User: The target is a PqqD family protein from Cystobacter.

Target sequence: MSSQWRYTKTPDLRLRPLKEHGYLLVFTPSRPRLHWLNLNAWLIFELCDGKTEEQLRQAYVAAVSRKLSPEEAWSQLQAGLAQLERIDVVRKSEAKEVYI

Starting binder: MSEKEFLEEILEFILDALTFLFVELKKEGYSSKEIAKALRKEASEQYKKIEKIVKDKKLKEKFSEILNSFIEELIKNN

Predicted starting complex, target first:
């Protein structure tokens, strides 16, 4: 039994969708940098609404199932979450908080 | 969307981001020299992304000139 991480969007981000070019521009004010999220990173970011990693896996695998195997999707998700966390676009926390 | 329209949309967002970055670094007590370096570094990194998408050299040169002038005005006026 491992503790579960939940992924949320970092607060106070500034966002600019560039739908026709397949990017989301994200400004992180705490580490003041502008980031370009490609379509896969953008989708992963959108799914980070308090989901656990397992919930994200299920949602992402379903969302990209027409193009990627579950194994490929899982690998992309893990890499994308690590990158988004590294640049402080998403944050993880332990699922120890009361959730009602 | 034309390359010109694309650059205009991105420019607006980048200028807003540079202004925000300036304000935050100023609040944290960084010097004008340190802030200028950070702004120029950020603008350079964004330009590298744009070079991969936009092919028109004259548009890219104009874009770069606008960024540099904007940074100079931010630093000069504050």
């Amino acid at each position: 039994m491992s503790s579960q991480w939940r992924y949320t969007k970092t607060p106070d981000l500034r966002l600019r969708p560039l739908k026709e070019h397949g990017y989301l521009l994200v400004f992180t004010p705490s580490r003041p940098r502008l980031h370009w999220l490609n379509l896969n990173a953008w989708l992963i970011f959108e799914l980070c609404d308090g989901k656990t990693e397992e919930q994200l896996r299920q949602a992402y695998v379903a969302a990209v199932s027409r193009k990627l195997s579950p194994e490929e999707a899982w690998s992309q998700l893990q890499a994308g979450l690590a990158q988004l966390e590294r640049i402080d676009v998403v944050r993880k926390s332990e699922a120890k908080e009361v959730y009602i | 969307m034309s390359e010109k329209e694309f650059l205009e949309e991105i420019l607006e967002f980048i200028l807003d981001a540079l202004t925000f970055l300036f304000v935050e670094l100023k609040k944290e007590g960084y010097s004008s020299k340190e802030i200028a370096k950070a702004l120029r570094k950020e603008a350079s990194e964004q330009y590298k992304k744009i070079e991969k998408i936009v092919k028109d050299k004259k548009l890219k040169e104009k874009f770069s000139e606008i960024l540099n002038s904007f940074i100079e005005e931010l630093i000069k006026n504050n």

Every structure and binding outcome here is a model's prediction, not a measurement.

Is binding preserved when the binder carries Leu21Trp, Lys41Trp and Gln46Phe?

Advisor: No, predicted binding is reduced, and no reliable pose emerges. Binder positions 21 and 41 had no steady contacts, but Gln46, on the second helix, hydrogen-bonded to the target's Trp36 and Leu34 backbone. Phenylalanine cannot make those bonds, though any of these mutations could be responsible.

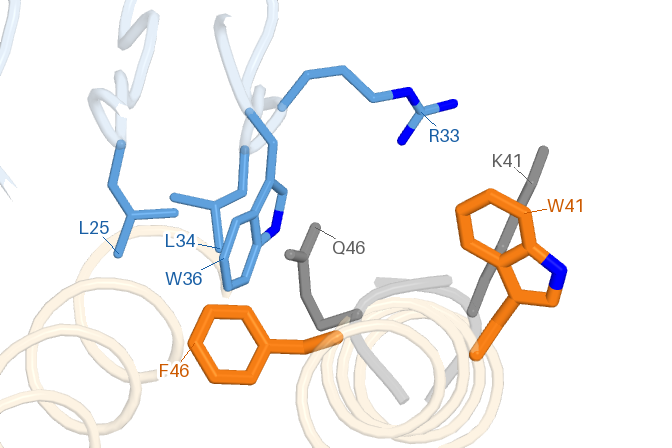
Gln46Phe and Lys41Trp near target Arg33, Leu34 and Trp36, with old side chains gray, new ones orange and target residues blue. In every panel, a dashed line is a polar contact in that particular model; the text counts only contacts that most of the models share.

User: Which direction does binding move with Phe6Met, Ile14Leu and Glu42Val?

Advisor: Downward in the prediction. On the binder's first helix, Phe6 lay against target Leu18 and His21, and Ile14 grazed target Leu34; on the second, Glu42 met target Arg33. The variant's placement is too uncertain to say which change matters.

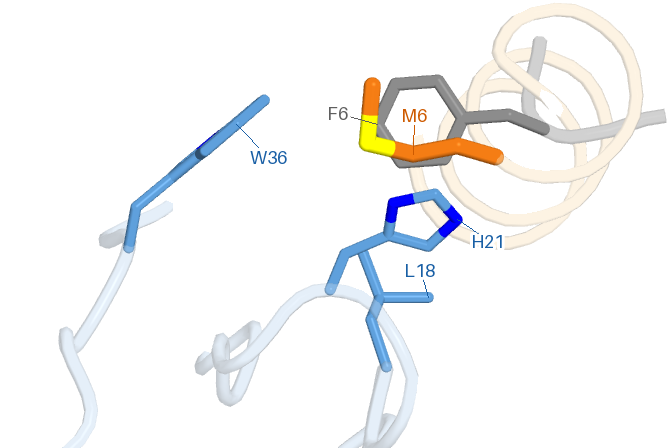
Phe6Met near target Leu18, His21 and Trp36.

User: Does combining Phe6Gln, Glu42Asp and Glu45Ile help, hurt or do neither?

Advisor: It hurts modelled binding and leaves the pose unresolved. Glutamine puts a polar group beside target Leu18, while isoleucine cannot keep binder Glu45's salt bridge to target Arg33. Their effects cannot be separated here.

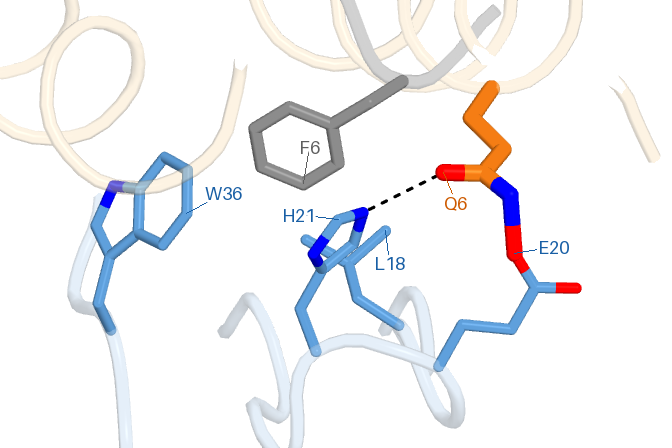
Phe6Gln near target Leu18, Glu20, His21 and Trp36.

User: Does Glu45Gln make the binder stick better?

Advisor: No, predicted binding stays roughly where it was. The salt bridge to target Arg33 disappears, while binder Ile53 picks up target Tyr23. That charge pair appears dispensable in this design.

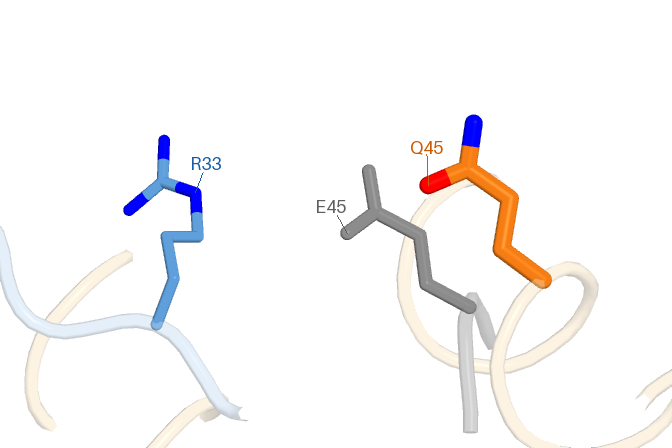
Glu45Gln beside target Arg33.

User: Is binding lost with Ile50Tyr?

Advisor: It declines in the model, with no dependable pose. Binder Ile50 rested against target Trp36, and a longer, hydroxyl-tipped ring may not fit that space.

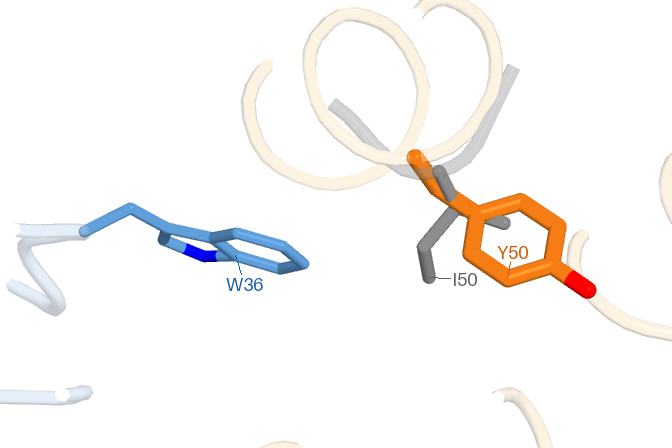
Ile50Tyr beside target Trp36.

User: Does binding hold up with Glu9Met and Lys49Ile?

Advisor: No, it is predicted to weaken, and the binder cannot be placed reliably. Binder Glu9 only brushed target Arg16, while Lys49 lay along target Trp36. Shorter, branched isoleucine might cover that ring poorly, but it comes paired with another change.

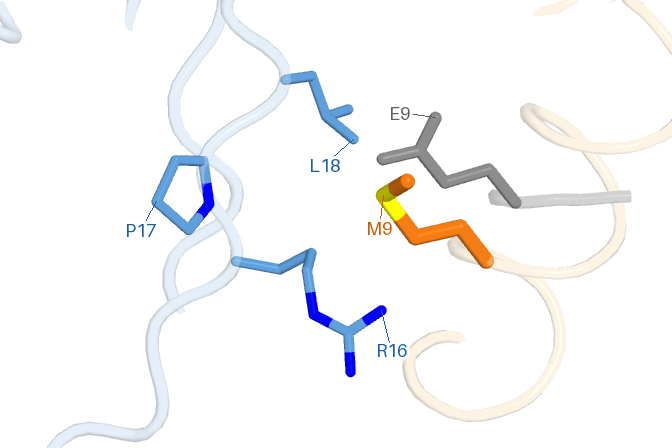
Glu9Met near target Arg16, Pro17 and Leu18.

User: Which way does binding go with Lys49Phe?

Advisor: Sharply upward in the prediction, so this becomes the baseline. Lysine met only target Trp36; phenylalanine packs against both Trp36 and Tyr23, suggesting that a flat ring suits this aromatic patch. Binder Lys52 also gains a hydrogen bond to target Tyr23, and binder Phe6 reaches target Leu25.

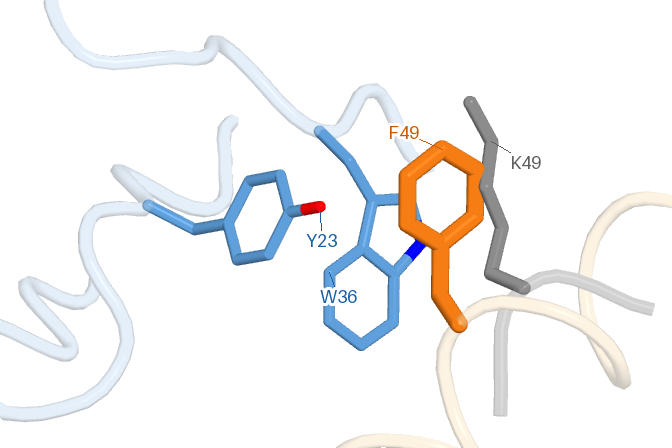
Lys49Phe with target Tyr23 and Trp36.

User: How would you rate Ala17Ile, Phe49Leu and Lys52Ala together?

Advisor: They hurt predicted binding badly, leaving no trustworthy pose. The binder gives up the ring against target Tyr23 and Trp36 and the lysine bonded to Tyr23. It also adds bulk where Ala17 skimmed target Pro32 and Arg33. Each could contribute.

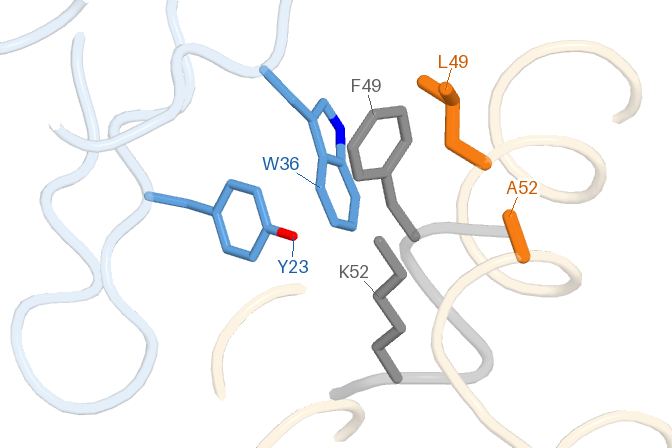
Phe49Leu and Lys52Ala near target Tyr23 and Trp36.

User: Do Glu9Ala, Phe20Trp and Glu45Lys tighten binding?

Advisor: No, modelled binding is much worse. The baseline's salt bridges from Glu9 to target Arg16 and from Glu45 to target Arg33 both vanish, and lysine may repel arginine. Binder Trp20 meets target Phe27 and Pro32, where phenylalanine met Arg31 and Pro32. The binder shifts, and its Ile50 leaves target Trp36.

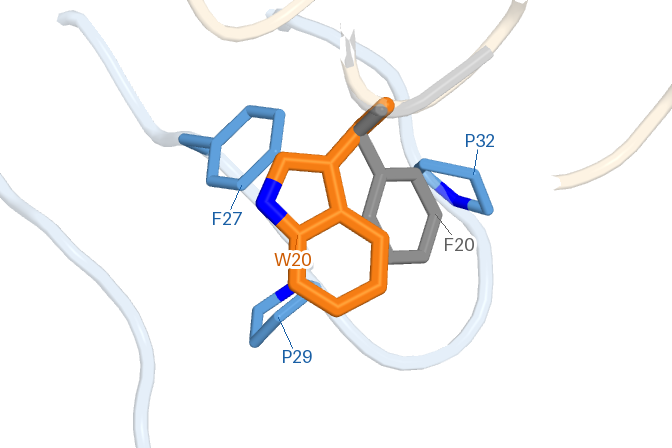
Phe20Trp near target Phe27, Pro29 and Pro32, with the old binder laid onto the new pose.

User: Does binding fall with Phe6Tyr, Glu9Met and Gln46Glu?

Advisor: Yes, steeply in the prediction, and the pose becomes uncertain. Tyrosine brings a hydroxyl toward target Leu18 and Leu25, and methionine cannot form the salt bridge to target Arg16. Glutamate lacks the donor group binder Gln46 could offer the target's Leu34 backbone. No single cause is isolated.

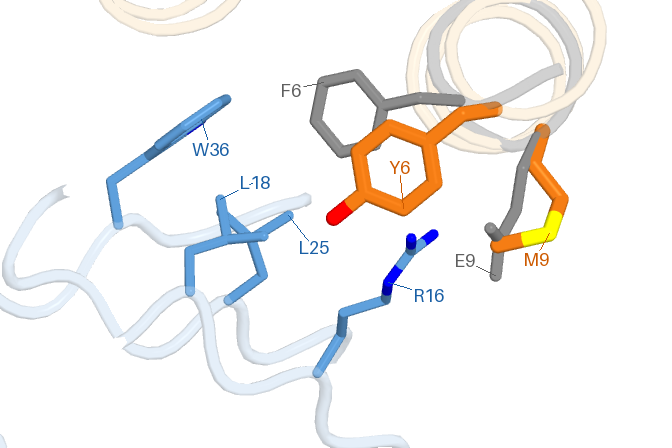
Phe6Tyr and Glu9Met near target Arg16, Leu18, Leu25 and Trp36, with the variant laid onto the earlier pose.

User: Is binding preserved in the Ala17Ser variant?

Advisor: Preserved and improved, the model predicts, making this the baseline. Alanine hardly reached target Pro32 and Arg33, whereas serine sits against Arg33. Its slight extra size may fill a gap.

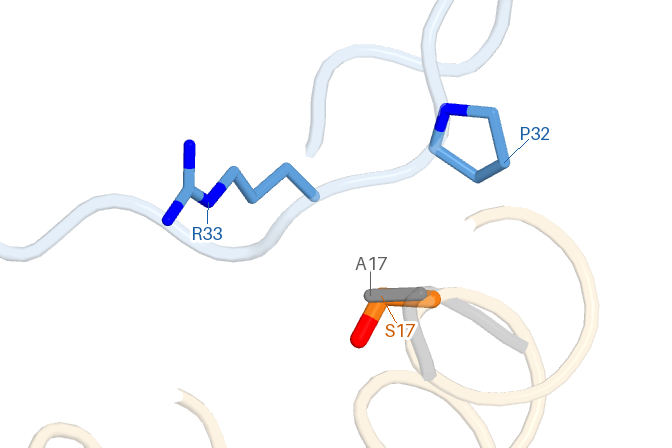
Ala17Ser beside target Pro32 and Arg33.

User: Where does Phe20Glu take binding?

Advisor: Far downward in the model. The binder's ring had covered target Arg31 and Pro32; glutamate instead touches target Phe27 and forms a salt bridge with target Arg14. The pose shifts, taking binder Phe6 off target Leu25 and binder Ile10 off target Leu34. The new charge pair apparently cannot make up for the lost packing.

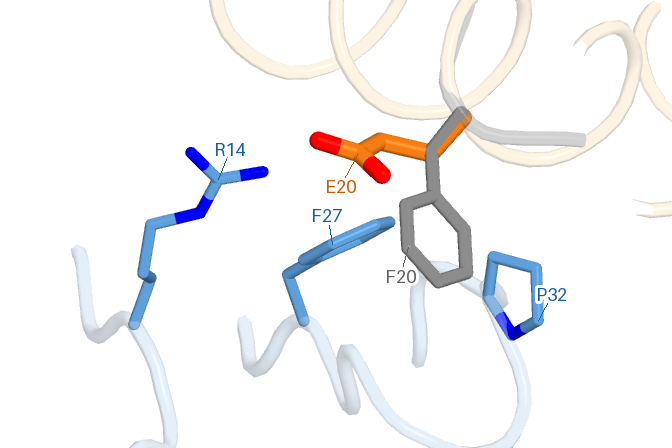
Phe20Glu near target Arg14, Phe27 and Pro32, with the old binder laid onto the new pose.

User: Is Glu24Tyr helpful, harmful or neutral?

Advisor: Harmful to predicted binding. Tyrosine reaches target Pro32, where glutamate had no steady contact, but the binder moves. Again its Phe6 and Ile10 leave target Leu25 and Leu34, meeting His21 and Leu18 instead. An added contact need not improve the whole interface.

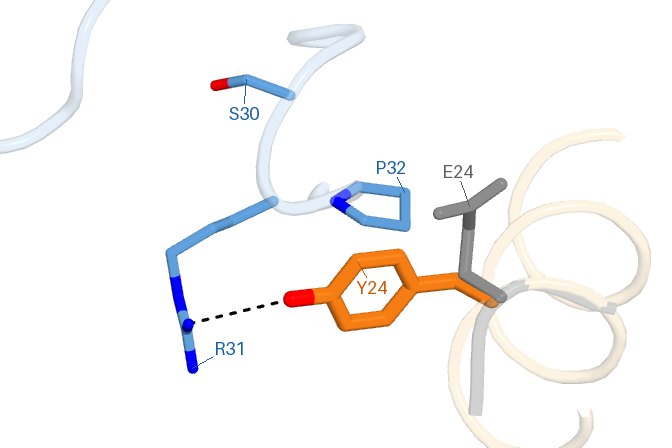
Glu24Tyr near target Ser30, Arg31 and Pro32, with the old binder laid onto the new pose.

User: Does the binder stick better with Glu24Tyr and Leu25Tyr together?

Advisor: Yes, predicted binding improves, and both enter the baseline. Binder Tyr24 again meets target Pro32 in a shifted pose. Binder Phe6 gains target His21 and Trp36, while binder Gln46 loses its bond to the target's Leu34 backbone. Since Glu24Tyr alone hurts, Leu25Tyr makes the difference here. Yet neither side chain at that position steadily touches the target, so the contacts leave the gain unexplained.

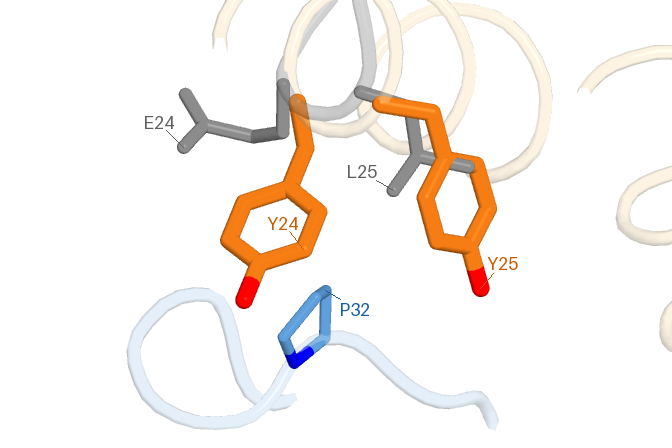
Glu24Tyr and Leu25Tyr near target Pro32, with the old binder laid onto the new pose.

User: Is binding lost with Phe6Leu, Leu21Met and Glu42Gln?

Advisor: No, the model predicts a gain, and all three are carried forward. Binder Leu6 keeps target His21 but lets go of Trp36, and Met21 retains leucine's contacts with target Phe27 and Pro32. Gln42 trades a salt bridge to target Arg33 for packing, keeping its hydrogen bond to the target's Leu34 backbone. Binder Tyr25 now reaches target Pro32, and Ile53 reaches target Trp36. The credit belongs to the set.

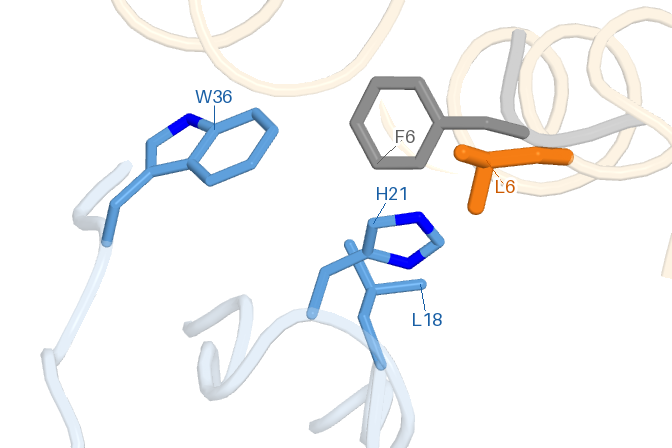
Phe6Leu near target Leu18, His21 and Trp36.

User: Is binding maintained with Ile10Trp, Tyr25Leu and Phe49Arg?

Advisor: No, predicted binding drops greatly. Binder Ile10 nestled among target Leu18, Leu25 and Trp36, but tryptophan keeps only Trp36. The restored leucine misses target Pro32, arginine loses target Tyr23, and binder Ile50 slips off target Trp36. These packing losses plausibly add up.

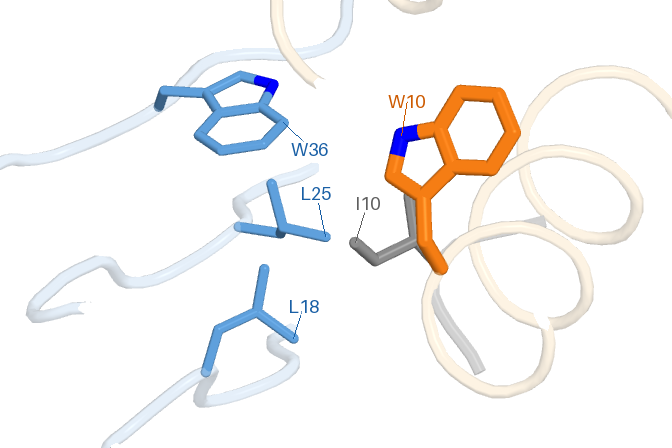
Ile10Trp near target Leu18, Leu25 and Trp36.

User: Which direction does binding move with Asp16Asn and Phe49Tyr?

Advisor: Nowhere much; the prediction is about flat, so the baseline stands. Binder position 16 only grazes target Arg14 either way. Tyrosine keeps phenylalanine's contacts with target Tyr23 and Trp36, consistent with the ring being what matters.

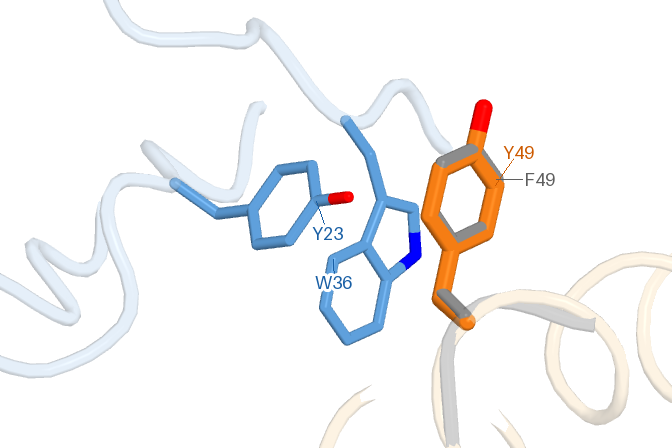
Phe49Tyr with target Tyr23 and Trp36.

User: Which design comes out best, and what does this target want?

Advisor: The best carries Phe6Leu, Ala17Ser, Leu21Met, Glu24Tyr, Leu25Tyr, Glu42Gln and Lys49Phe. It is predicted to bind far better than the start, with a confidently modelled interface.

Final binder: MSEKELLEEILEFILDSLTFMFVYYKKEGYSSKEIAKALRKQASEQYKFIEKIVKDKKLKEKFSEILNSFIEELIKNN

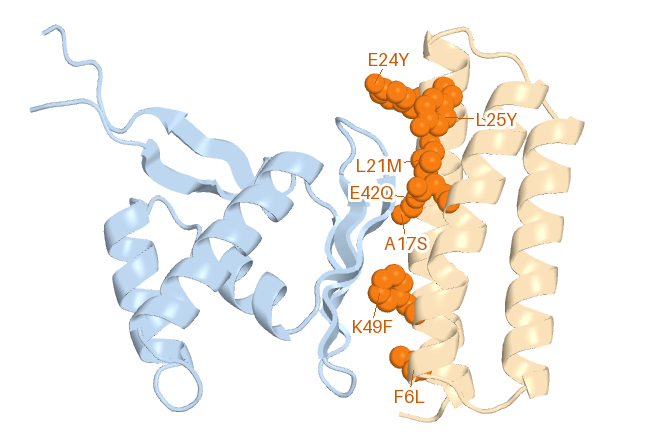
The final complex, with the target pale blue, the binder pale orange and side chains that differ from the start as orange spheres.

The predictions favor an aromatic ring at binder position 49 against target Tyr23 and Trp36, with binder Ile10, Ile50 and Ile53 also gathered around Trp36. Binder Phe13 lies across the target's strands, though it is never varied. Near target Phe27 and Pro32, the favored binder has a small serine at 17, phenylalanine at 20, methionine at 21 and paired tyrosines at 24 and 25.

Among polar contacts, binder Gln42 bonds to the target's Leu34 backbone, Gln46 to target Trp36 and Glu9 to target Arg16. Every variant replacing Gln46 or Glu9 fares worse, although always alongside other mutations. The binder's Glu45 salt bridge looks optional.

The predictions argue against tyrosine at binder position 50, glutamate at 20, and Tyr24 without Tyr25. Less certainly, since they come only in combinations, they disfavor bulky residues at 10 or 17 and giving up the ring at 49.